# Reading an antibody interface, mutation by mutation

The starting design was an antibody Fv, and the model could not settle on where it sat against its target, a thioredoxin family protein from a Thermoplasmatota archaeon. Every structure and outcome here was computed, and none was tested experimentally.

Target sequence: MSAEEKPQVSIDFIYSDTCPDCPPARKTVERVTEDMEDVEVNYHKPKDVPDMVTEYGITHVPTIIIDDEVSFVEQVNDKELKDRIEEKL

Starting Fv: VH: QVHLVQSGSELKKPGASVKVSCKASGYSSPLYDVKWVRQAPGQGLEWMGWIIELIDKPAYAQGFTGRFVFSLDTSVDTAFLEISSLKTEDTGIYYCATSRPIKLPNSGRVFFVLNVWGRGTLVTVSS VL: QSVLTQPPSASGTPGQSVNISCSGSSSNIGGNYVYWYQQLPGTAPKLLIYRNDIRLSGVPDRFSGSKSDTSASLAISGLRSEDEADYYCATFDTELLWLLFGGGTKLTVL

Predicted starting complex, target first:
């Protein structure tokens, strides 16, 4: 008998060290997800995940992928991010 | 608003080399990826390949793996296509193109679409 | 074999409708998004339709895309003389791990 699978939202945050939009977007992700036990956040530099960059056609950073869907590029605010995560929970 | 400005027409002899440039202009977003497309006279569009700066990796279609070199200089937002040992069958128009993110109206998801194209560079190779 | 097949030509008179087909396989059209490009004479290709049926902003609503099984179609209603162009379908192929263009369709508006 298969175990009942509970929802878990996965966020992949693609960034570079020189990207000016990346620090504020990262702070937004950290702040919004801090108290969310059902959310996993993974931070990636593009060169560490070339297959992901190619698969999603990523051409800009930061790129925020939520459950295999590109959801935000360059900028994100607390409300937008929280609403999108809650749609998936 | 970004647009791509390509270098001017080239007339070359067989055996020579050519370097076509493709510069992003207008909008300040960095040029991170460029796809190259060839169109021989009277023929259809043909994918040559692409270069993605984020992963520092060019990729070439079958038939373009030898004499064709893509490069990208992000300090001047310019992509280059270099063709060595030119042949008469290399005659054609060479387009560069880049993708832009588009937010889908109903879902809010973002999709990268190849919607920014240069005007093309005519390369003519004849004896 | 991973080829996108389009009729080499199509024609219509102003005000009529035309469909341009694009036939592929399960490894390309069957499993991947289809794109349509318009190339007016002497110009670069212009994206019209992405994700099978979504018009790019600024594309007239008389252009529509559809996909069924391993085939796609671009429909143009209310034909106008400025629609005279070459039209290309494009998609990804998961067996080739590469992008494809169809051979193109030259549309003549008589």
């Amino acid at each position: 008998m298969s175990a009942e699978e509970k929802p878990q939202v996965s966020i992949d945050f693609i960034y570079s060290d020189t990207c000016p939009d990346c620090p504020p977007a990262r702070k937004t992700v950290e702040r919004v997800t801090e108290d969310m036990e059902d959310v996993e956040v993974n931070y990636h530099k593009p060169k560490d995940v070339p297959d992901m960059v190619t698969e999603y056609g990523i051409t800009h950073v930061p790129t925020i992928i939520i459950d295999d869907e590109v959801s935000f590029v360059e900028q994100v605010n607390d409300k937008e991010l929280k609403d999108r995560i809650e749609e998936k929970l | 608003q970004v647009h791509l400005v390509q270098s001017g027409s080239e007339l070359k002899k067989p055996g020579a080399s050519v370097k076509v440039s493709c510069k992003a202009s207008g909008y300040s977003s960095p040029l991170y990826d460029v796809k190259w497309v060839r169109q021989a006279p009277g023929q259809g569009l043909e994918w040559m390949g692409w270069i993605i700066e984020l992963i520092d990796k060019p990729a070439y279609a079958q038939g373009f793996t030898g004499r064709f070199v893509f490069s990208l200089d992000t300090s001047v937002d310019t992509a280059f296509l270099e063709i060595s040992s030119l042949k008469t069958e290399d005659t054609g128009i060479y387009y560069c193109a880049t993708s832009r993110p588009i937010k889908l109206p109903n879902s809010g998801r973002v999709f990268f679409v190849l919607n920014v194209w240069g005007r093309g560079t005519l390369v003519t190779v004849s004896s | 074999q991973s080829v996108l097949t389009q009729p080499p030509s199509a024609s219509g008179t102003p005000g009529q409708s035309v469909n341009i087909s694009c036939s592929g396989s399960s490894s390309n059209i069957g499993g991947n998004y289809v794109y349509w490009y318009q190339q007016l004479p002497g110009t670069a290709p212009k994206l019209l339709i992405y994700r099978n049926d979504i018009r790019l902003s600024g594309v007239p609503d008389r252009f529509s895309g559809s996909k069924s099984d391993t085939s796609a179609s671009l429909a143009i209603s209310g034909l106008r003389s400025e629609d005279e162009a070459d039209y290309y379908c494009a998609t990804f192929d998961t067996e080739l791990l590469w992008l494809l263009f169809g051979g193109g369709t030259k549309l003549t508006v008589l």

HC and LC mark residues of the antibody's heavy and light chains, numbered sequentially along each; unmarked residues belong to the target. Each variant was built on, and compared with, the parent sequence, meaning the best design up to that point.

## 1. HC Arg109→Val

With no reliable pose, HC Arg109 in CDR-H3 had no contacts to assign. Valine improved predicted binding, and this variant became the parent. A pose emerged with HC Val109 against Glu69. A compact, uncharged side chain probably fitted better than a long, positive one.

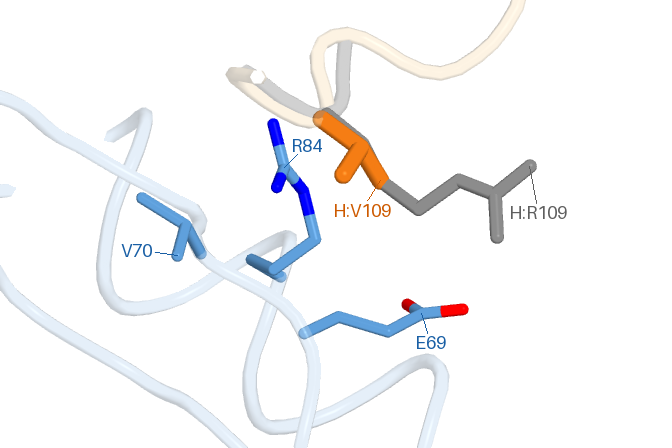
HC Arg109→Val near Glu69, Val70 and Arg84, with the old side chain gray, the new one orange and target residues blue. Here and below, any dashes link polar atoms that lie close in one sampled model; a bond that most other predictions lack is treated as absent in the text.

## 2. HC Pro101→Gly / HC Phe112→Ser

In CDR-H3, HC Pro101 touched His60 and Val73, while HC Phe112 lay against Gly57, Ile58, Val70 and Val73. The variant was far less likely to bind, by the model, and was dropped. It had no dependable pose. Lost hydrophobic surface, a floppier loop, or both may have been responsible.

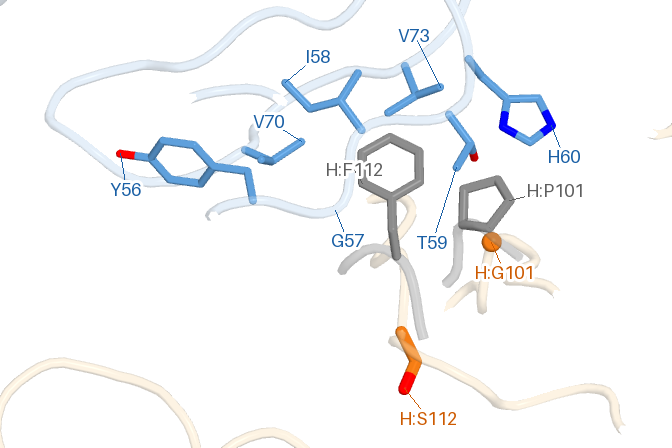
HC Pro101→Gly / HC Phe112→Ser overlaid on the parent's pose, near Ile58, His60, Val70 and Val73.

## 3. HC Tyr32→Gln

HC Tyr32 in CDR-H1 rested on the loop residues Thr59 and His60. Predicted binding was reduced, so tyrosine stayed. Glutamine reached only His60, suggesting that a flexible amide covered this loop less well than the ring.

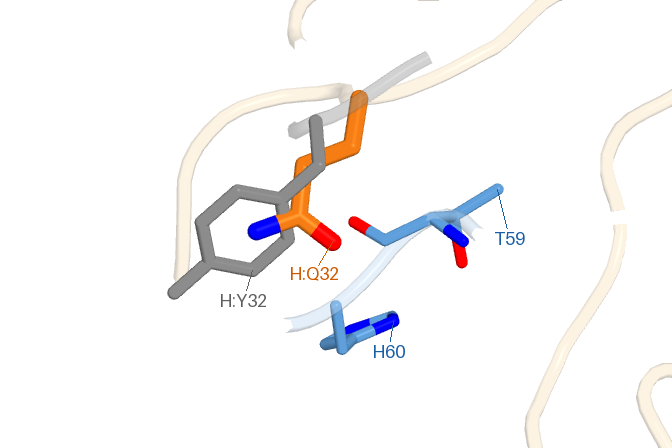
HC Tyr32→Gln beside Thr59 and His60.

## 4. HC Phe112→Leu / LC Phe92→Leu

HC Phe112 covered the patch around Ile58, Val70 and Val73, and LC Phe92 in CDR-L3 met the helix at Thr54. This pair lowered predicted binding and was discarded. The pose became uncertain. Leucine is still hydrophobic, so ring size or shape probably mattered at one or both positions.

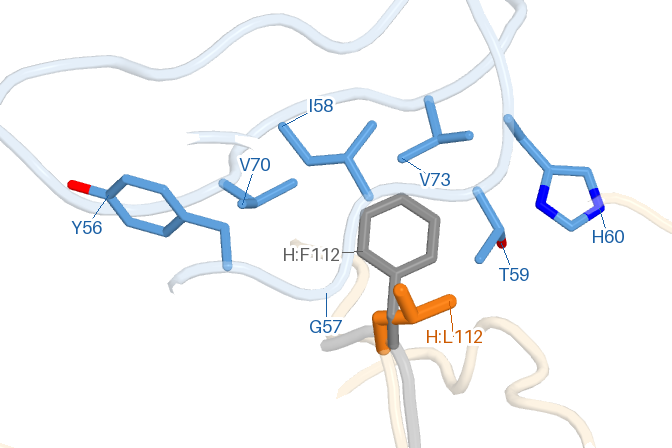
HC Phe112→Leu overlaid on the parent's pose, near Ile58, Val70 and Val73.

## 5. HC Tyr32→Phe / HC Gly108→Trp

HC Tyr32 contacted Thr59 and His60, while HC Gly108 in CDR-H3 only grazed Ser71 and Arg84. By the model, the variant was less likely to bind, and the parent stood. Again no clear pose formed. Tryptophan may have crowded the loop, but the missing tyrosine hydroxyl could also have contributed.

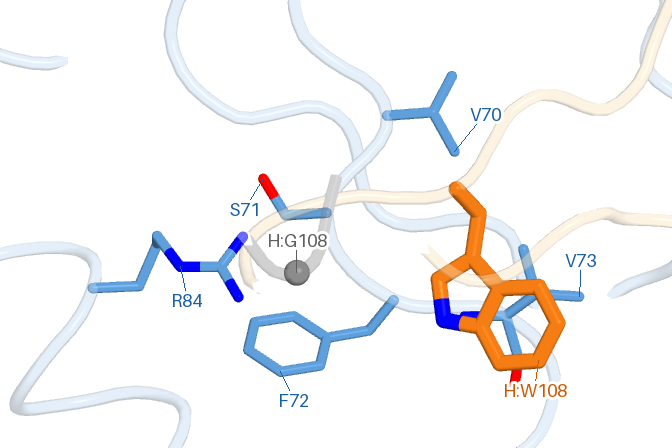
HC Gly108→Trp overlaid on the parent's pose, near Ser71, Phe72 and Arg84.

## 6. HC Asp33→Ala / LC Phe92→Tyr

HC Asp33 in CDR-H1 sat against Thr59, and LC Phe92 against Thr54. Together the mutations improved predicted binding, and both were kept. HC Ala33 still touched Thr59 and LC Tyr92 met Glu55, although HC Tyr32 lost its contacts and HC Leu54 left His60. Removing a charge from a packed spot may have helped, as may offering a polar ring to Glu55.

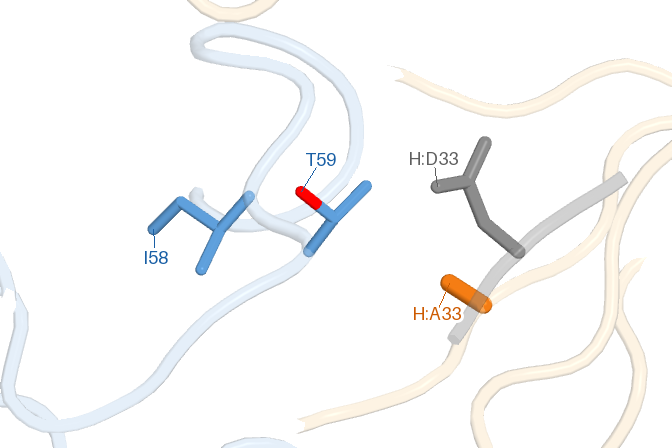
HC Asp33→Ala beside Ile58 and Thr59.

## 7. LC Tyr92→Trp

LC Tyr92 lay against Glu55 on the helix. Predicted binding fell sharply, and tyrosine was retained. Tryptophan merely brushed Thr54 and Glu55, so its larger ring was perhaps hard to accommodate here.

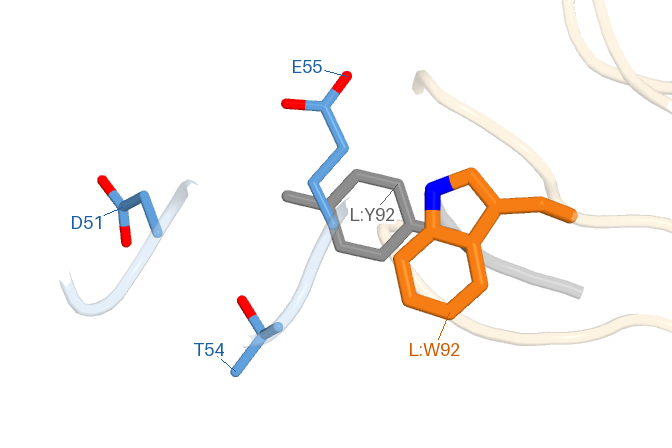
LC Tyr92→Trp near Asp51, Thr54 and Glu55.

## 8. HC Phe111→Ala / LC Asn32→Lys

Neither HC Phe111 in CDR-H3 nor LC Asn32 in CDR-L1 touched the target consistently. The model judged this variant more likely to bind, making it the new parent.

LC Lys32 formed a salt bridge with Glu55, while HC Ala111 stayed out of contact. LC Arg51 paired with Glu69, HC Tyr32 regained His60, and HC Val110 moved its backbone hydrogen bond from Val70 to Ser71. Charge pairing was a plausible cause, though the alanine may also have let CDR-H3 resettle.

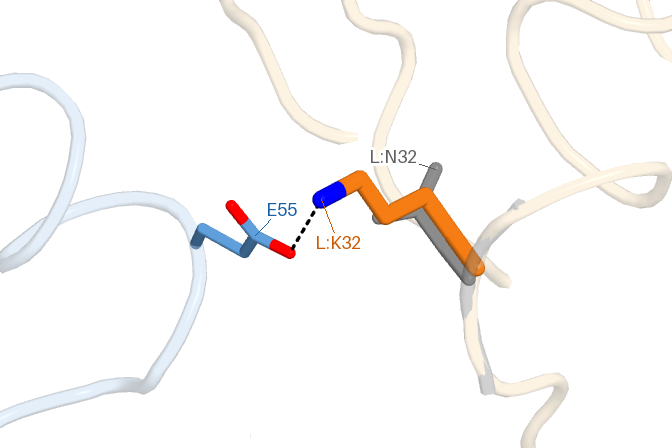
LC Asn32→Lys beside Glu55, with the earlier binder laid onto the new pose.

## 9. LC Leu99→Trp

LC Leu99 in CDR-L3 leaned on Thr54. Predicted binding was essentially unchanged, and the parent remained. Tryptophan hydrogen-bonded to the Thr54 backbone and touched Glu55. HC Leu54 and HC Ile55 found new partners, but contacts with Val53, Thr59 and Val61 were lost, so gains and losses may have cancelled.

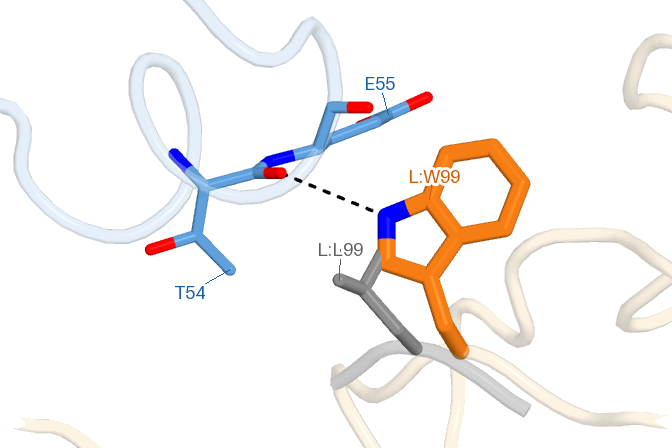
LC Leu99→Trp beside Thr54 and Glu55.

## 10. HC Trp50→Met

HC Trp50 in CDR-H2 covered Val53 and Thr54 and hydrogen-bonded to the latter. With methionine, predicted binding improved, and the mutation was carried forward.

HC Met50 kept only the packing on Thr54, and some contacts elsewhere lapsed. But HC Ile52 gained Thr54, HC Leu54 gained Ile58, and HC Ile55 gained Pro50. A slimmer side chain apparently let these hydrophobic neighbours settle onto the target.

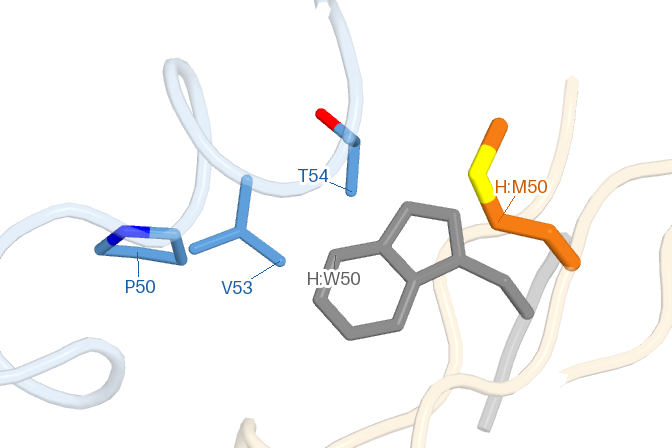
HC Trp50→Met near Pro50, Val53 and Thr54.

## 11. HC Val109→Ile

By now HC Val109 sat against Ser71 and Arg84. Isoleucine left predicted binding about the same, so valine stayed. The larger residue also reached Phe72, to no evident benefit; either branched, nonpolar side chain seemed adequate.

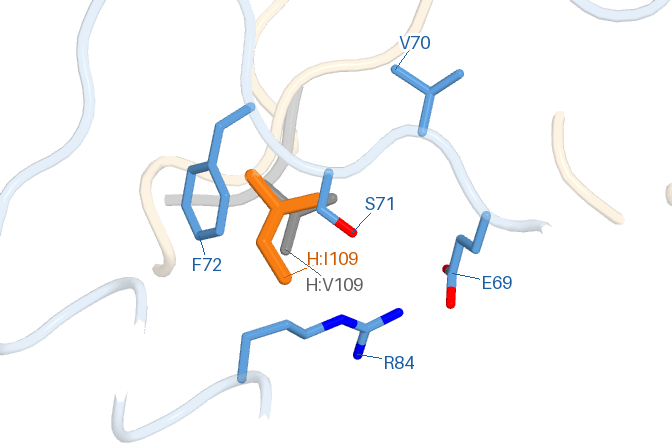
HC Val109→Ile near Ser71, Phe72 and Arg84.

## 12. HC Val109→Asp / LC Tyr33→Asp

HC Val109 touched Ser71 and Arg84, and LC Tyr33 in CDR-L1 both contacted and hydrogen-bonded to Glu69. Predicted binding was reduced, and neither mutation was kept. HC Asp109 formed a salt bridge with Arg84 but also lay close to Glu69, while LC Asp33 made no lasting contact. Repulsion from Glu69 and the loss of the ring may have outweighed the new bridge.

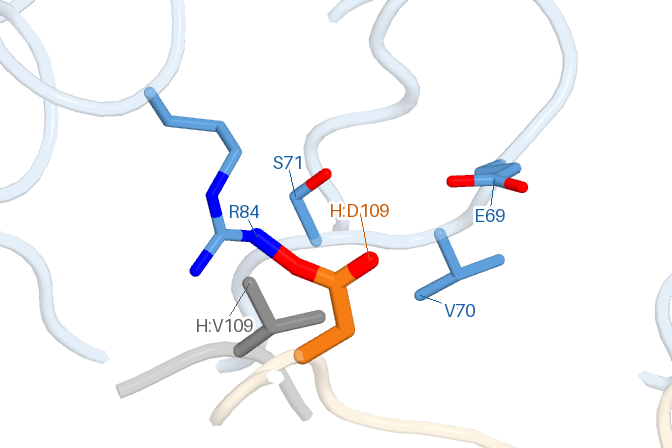
HC Val109→Asp near Glu69, Ser71 and Arg84.

## 13. LC Tyr33→Phe / LC Leu99→Trp

LC Tyr33 held Glu69 by packing and a hydrogen bond, whereas LC Leu99 no longer had a stable contact. This variant was more likely to bind, by the model, and became the parent.

LC Phe33 still lay on Glu69, though the hydrogen bond and LC Arg51's salt bridge were gone. LC Trp99 packed against Glu55 and hydrogen-bonded to its backbone. Tryptophan had made no difference in variant 9, so the gain could have come from phenylalanine, the changed surroundings, or the combination.

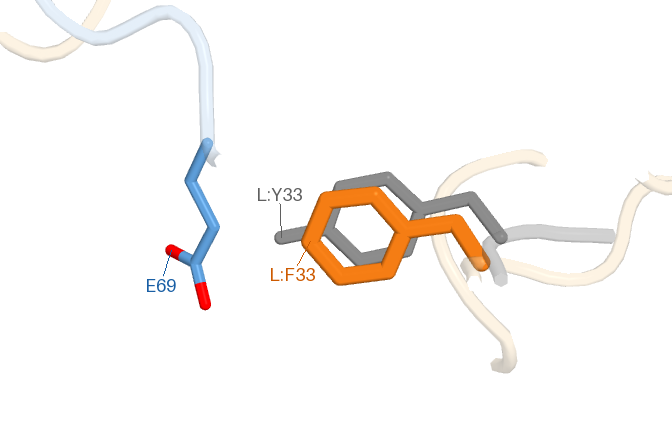
LC Tyr33→Phe beside Glu69.

## 14. HC Ser107→Gly / LC Tyr92→Trp

HC Ser107 in CDR-H3 had no regular partner, and LC Tyr92 rested on Glu55. The result was a large reduction in predicted binding, and the parent was retained.

HC Gly107 skimmed Ser71 and Phe72, while LC Trp92 touched Thr54 and hydrogen-bonded to Glu55. Elsewhere, some contacts formed, but HC Ile52 left Thr54 and Gly57, and HC Pro101 left His60. Contacts alone did not explain so steep a fall, though variant 7 made tryptophan the likelier cause.

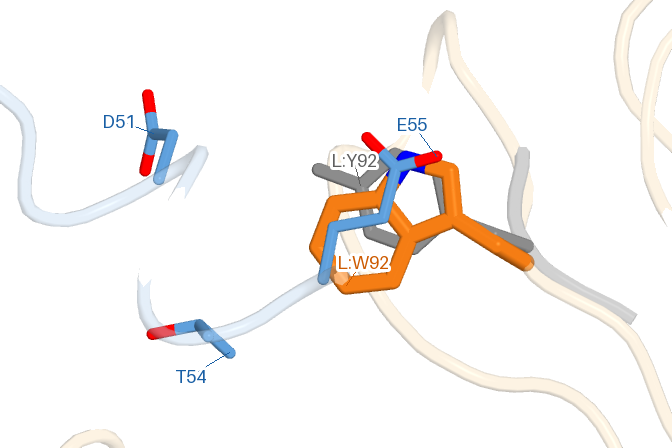
LC Tyr92→Trp near Asp51, Thr54 and Glu55.

## 15. HC Tyr32→Arg / HC Leu54→Val

HC Tyr32 touched Thr59, and HC Leu54 in CDR-H2 spanned Pro46, Ile58 and Thr59. The model rated the variant less likely to bind, and it was set aside. HC Arg32 reached Thr59 and His60, but HC Val54 kept only Pro46, and neighbouring contacts with Gly57 and Pro50 disappeared. Valine may have been too short, although arginine's share could not be separated.

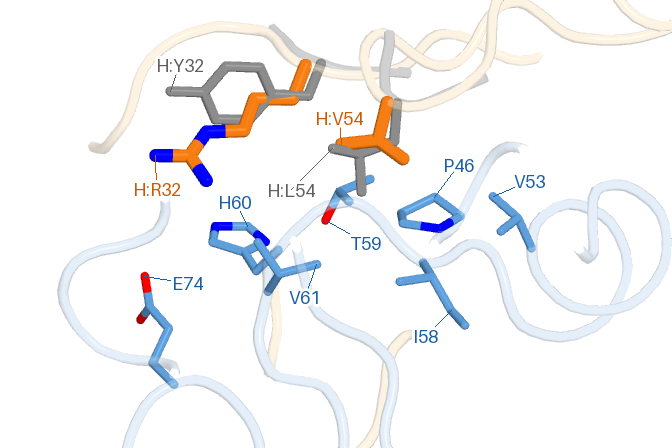
HC Tyr32→Arg / HC Leu54→Val near Pro46, Ile58, Thr59 and His60.

## What this target wants

Variant 13 was the best overall, with a confidently modelled interface and greatly improved predicted binding over the start. It carried HC Asp33→Ala / Trp50→Met / Arg109→Val / Phe111→Ala and LC Asn32→Lys / Tyr33→Phe / Phe92→Tyr / Leu99→Trp.

Final Fv: VH: QVHLVQSGSELKKPGASVKVSCKASGYSSPLYAVKWVRQAPGQGLEWMGMIIELIDKPAYAQGFTGRFVFSLDTSVDTAFLEISSLKTEDTGIYYCATSRPIKLPNSGVVAFVLNVWGRGTLVTVSS VL: QSVLTQPPSASGTPGQSVNISCSGSSSNIGGKFVYWYQQLPGTAPKLLIYRNDIRLSGVPDRFSGSKSDTSASLAISGLRSEDEADYYCATYDTELLWWLFGGGTKLTVL

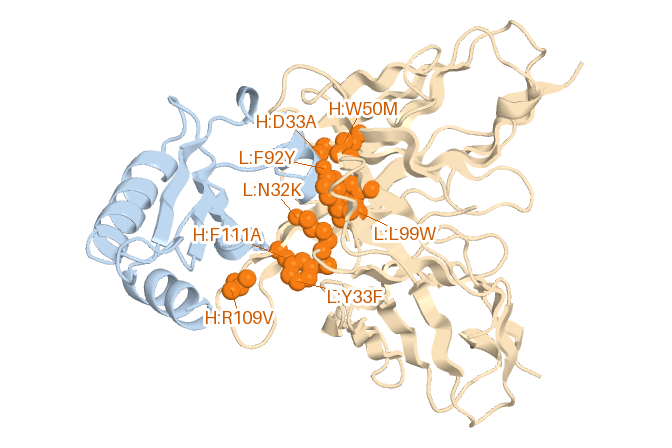
The final complex, with the target pale blue, the binder pale orange and side chains that differ from the start as orange spheres.

The predictions favored a largely hydrophobic heavy-chain surface. Flexible HC Met50 and aliphatic HC Ile52, Leu54 and Ile55 covered the region from Pro46 to Thr59, with HC Asp56 pairing with Lys47. HC Tyr32 and Pro101 met Thr59 and His60, and the ring of HC Phe112 lay over Ile58, Val70 and Val73. Along the strand, HC position 109 suited a branched, nonpolar residue, and HC Val110 supplied a backbone hydrogen bond to Ser71.

On the light chain, the favored arrangement surrounded Glu55 with positive LC Lys32 and aromatic LC Tyr92 and Trp99, and laid the ring of LC Phe33 on Glu69.

The predictions argued most clearly against tryptophan at LC 92, and also against glutamine at HC 32, tryptophan at HC 50 and arginine at HC 109. Paired mutations gave more tentative warnings against shrinking HC Leu54 or Phe112, replacing HC Pro101, enlarging HC Gly108, or placing acidic side chains near Glu69.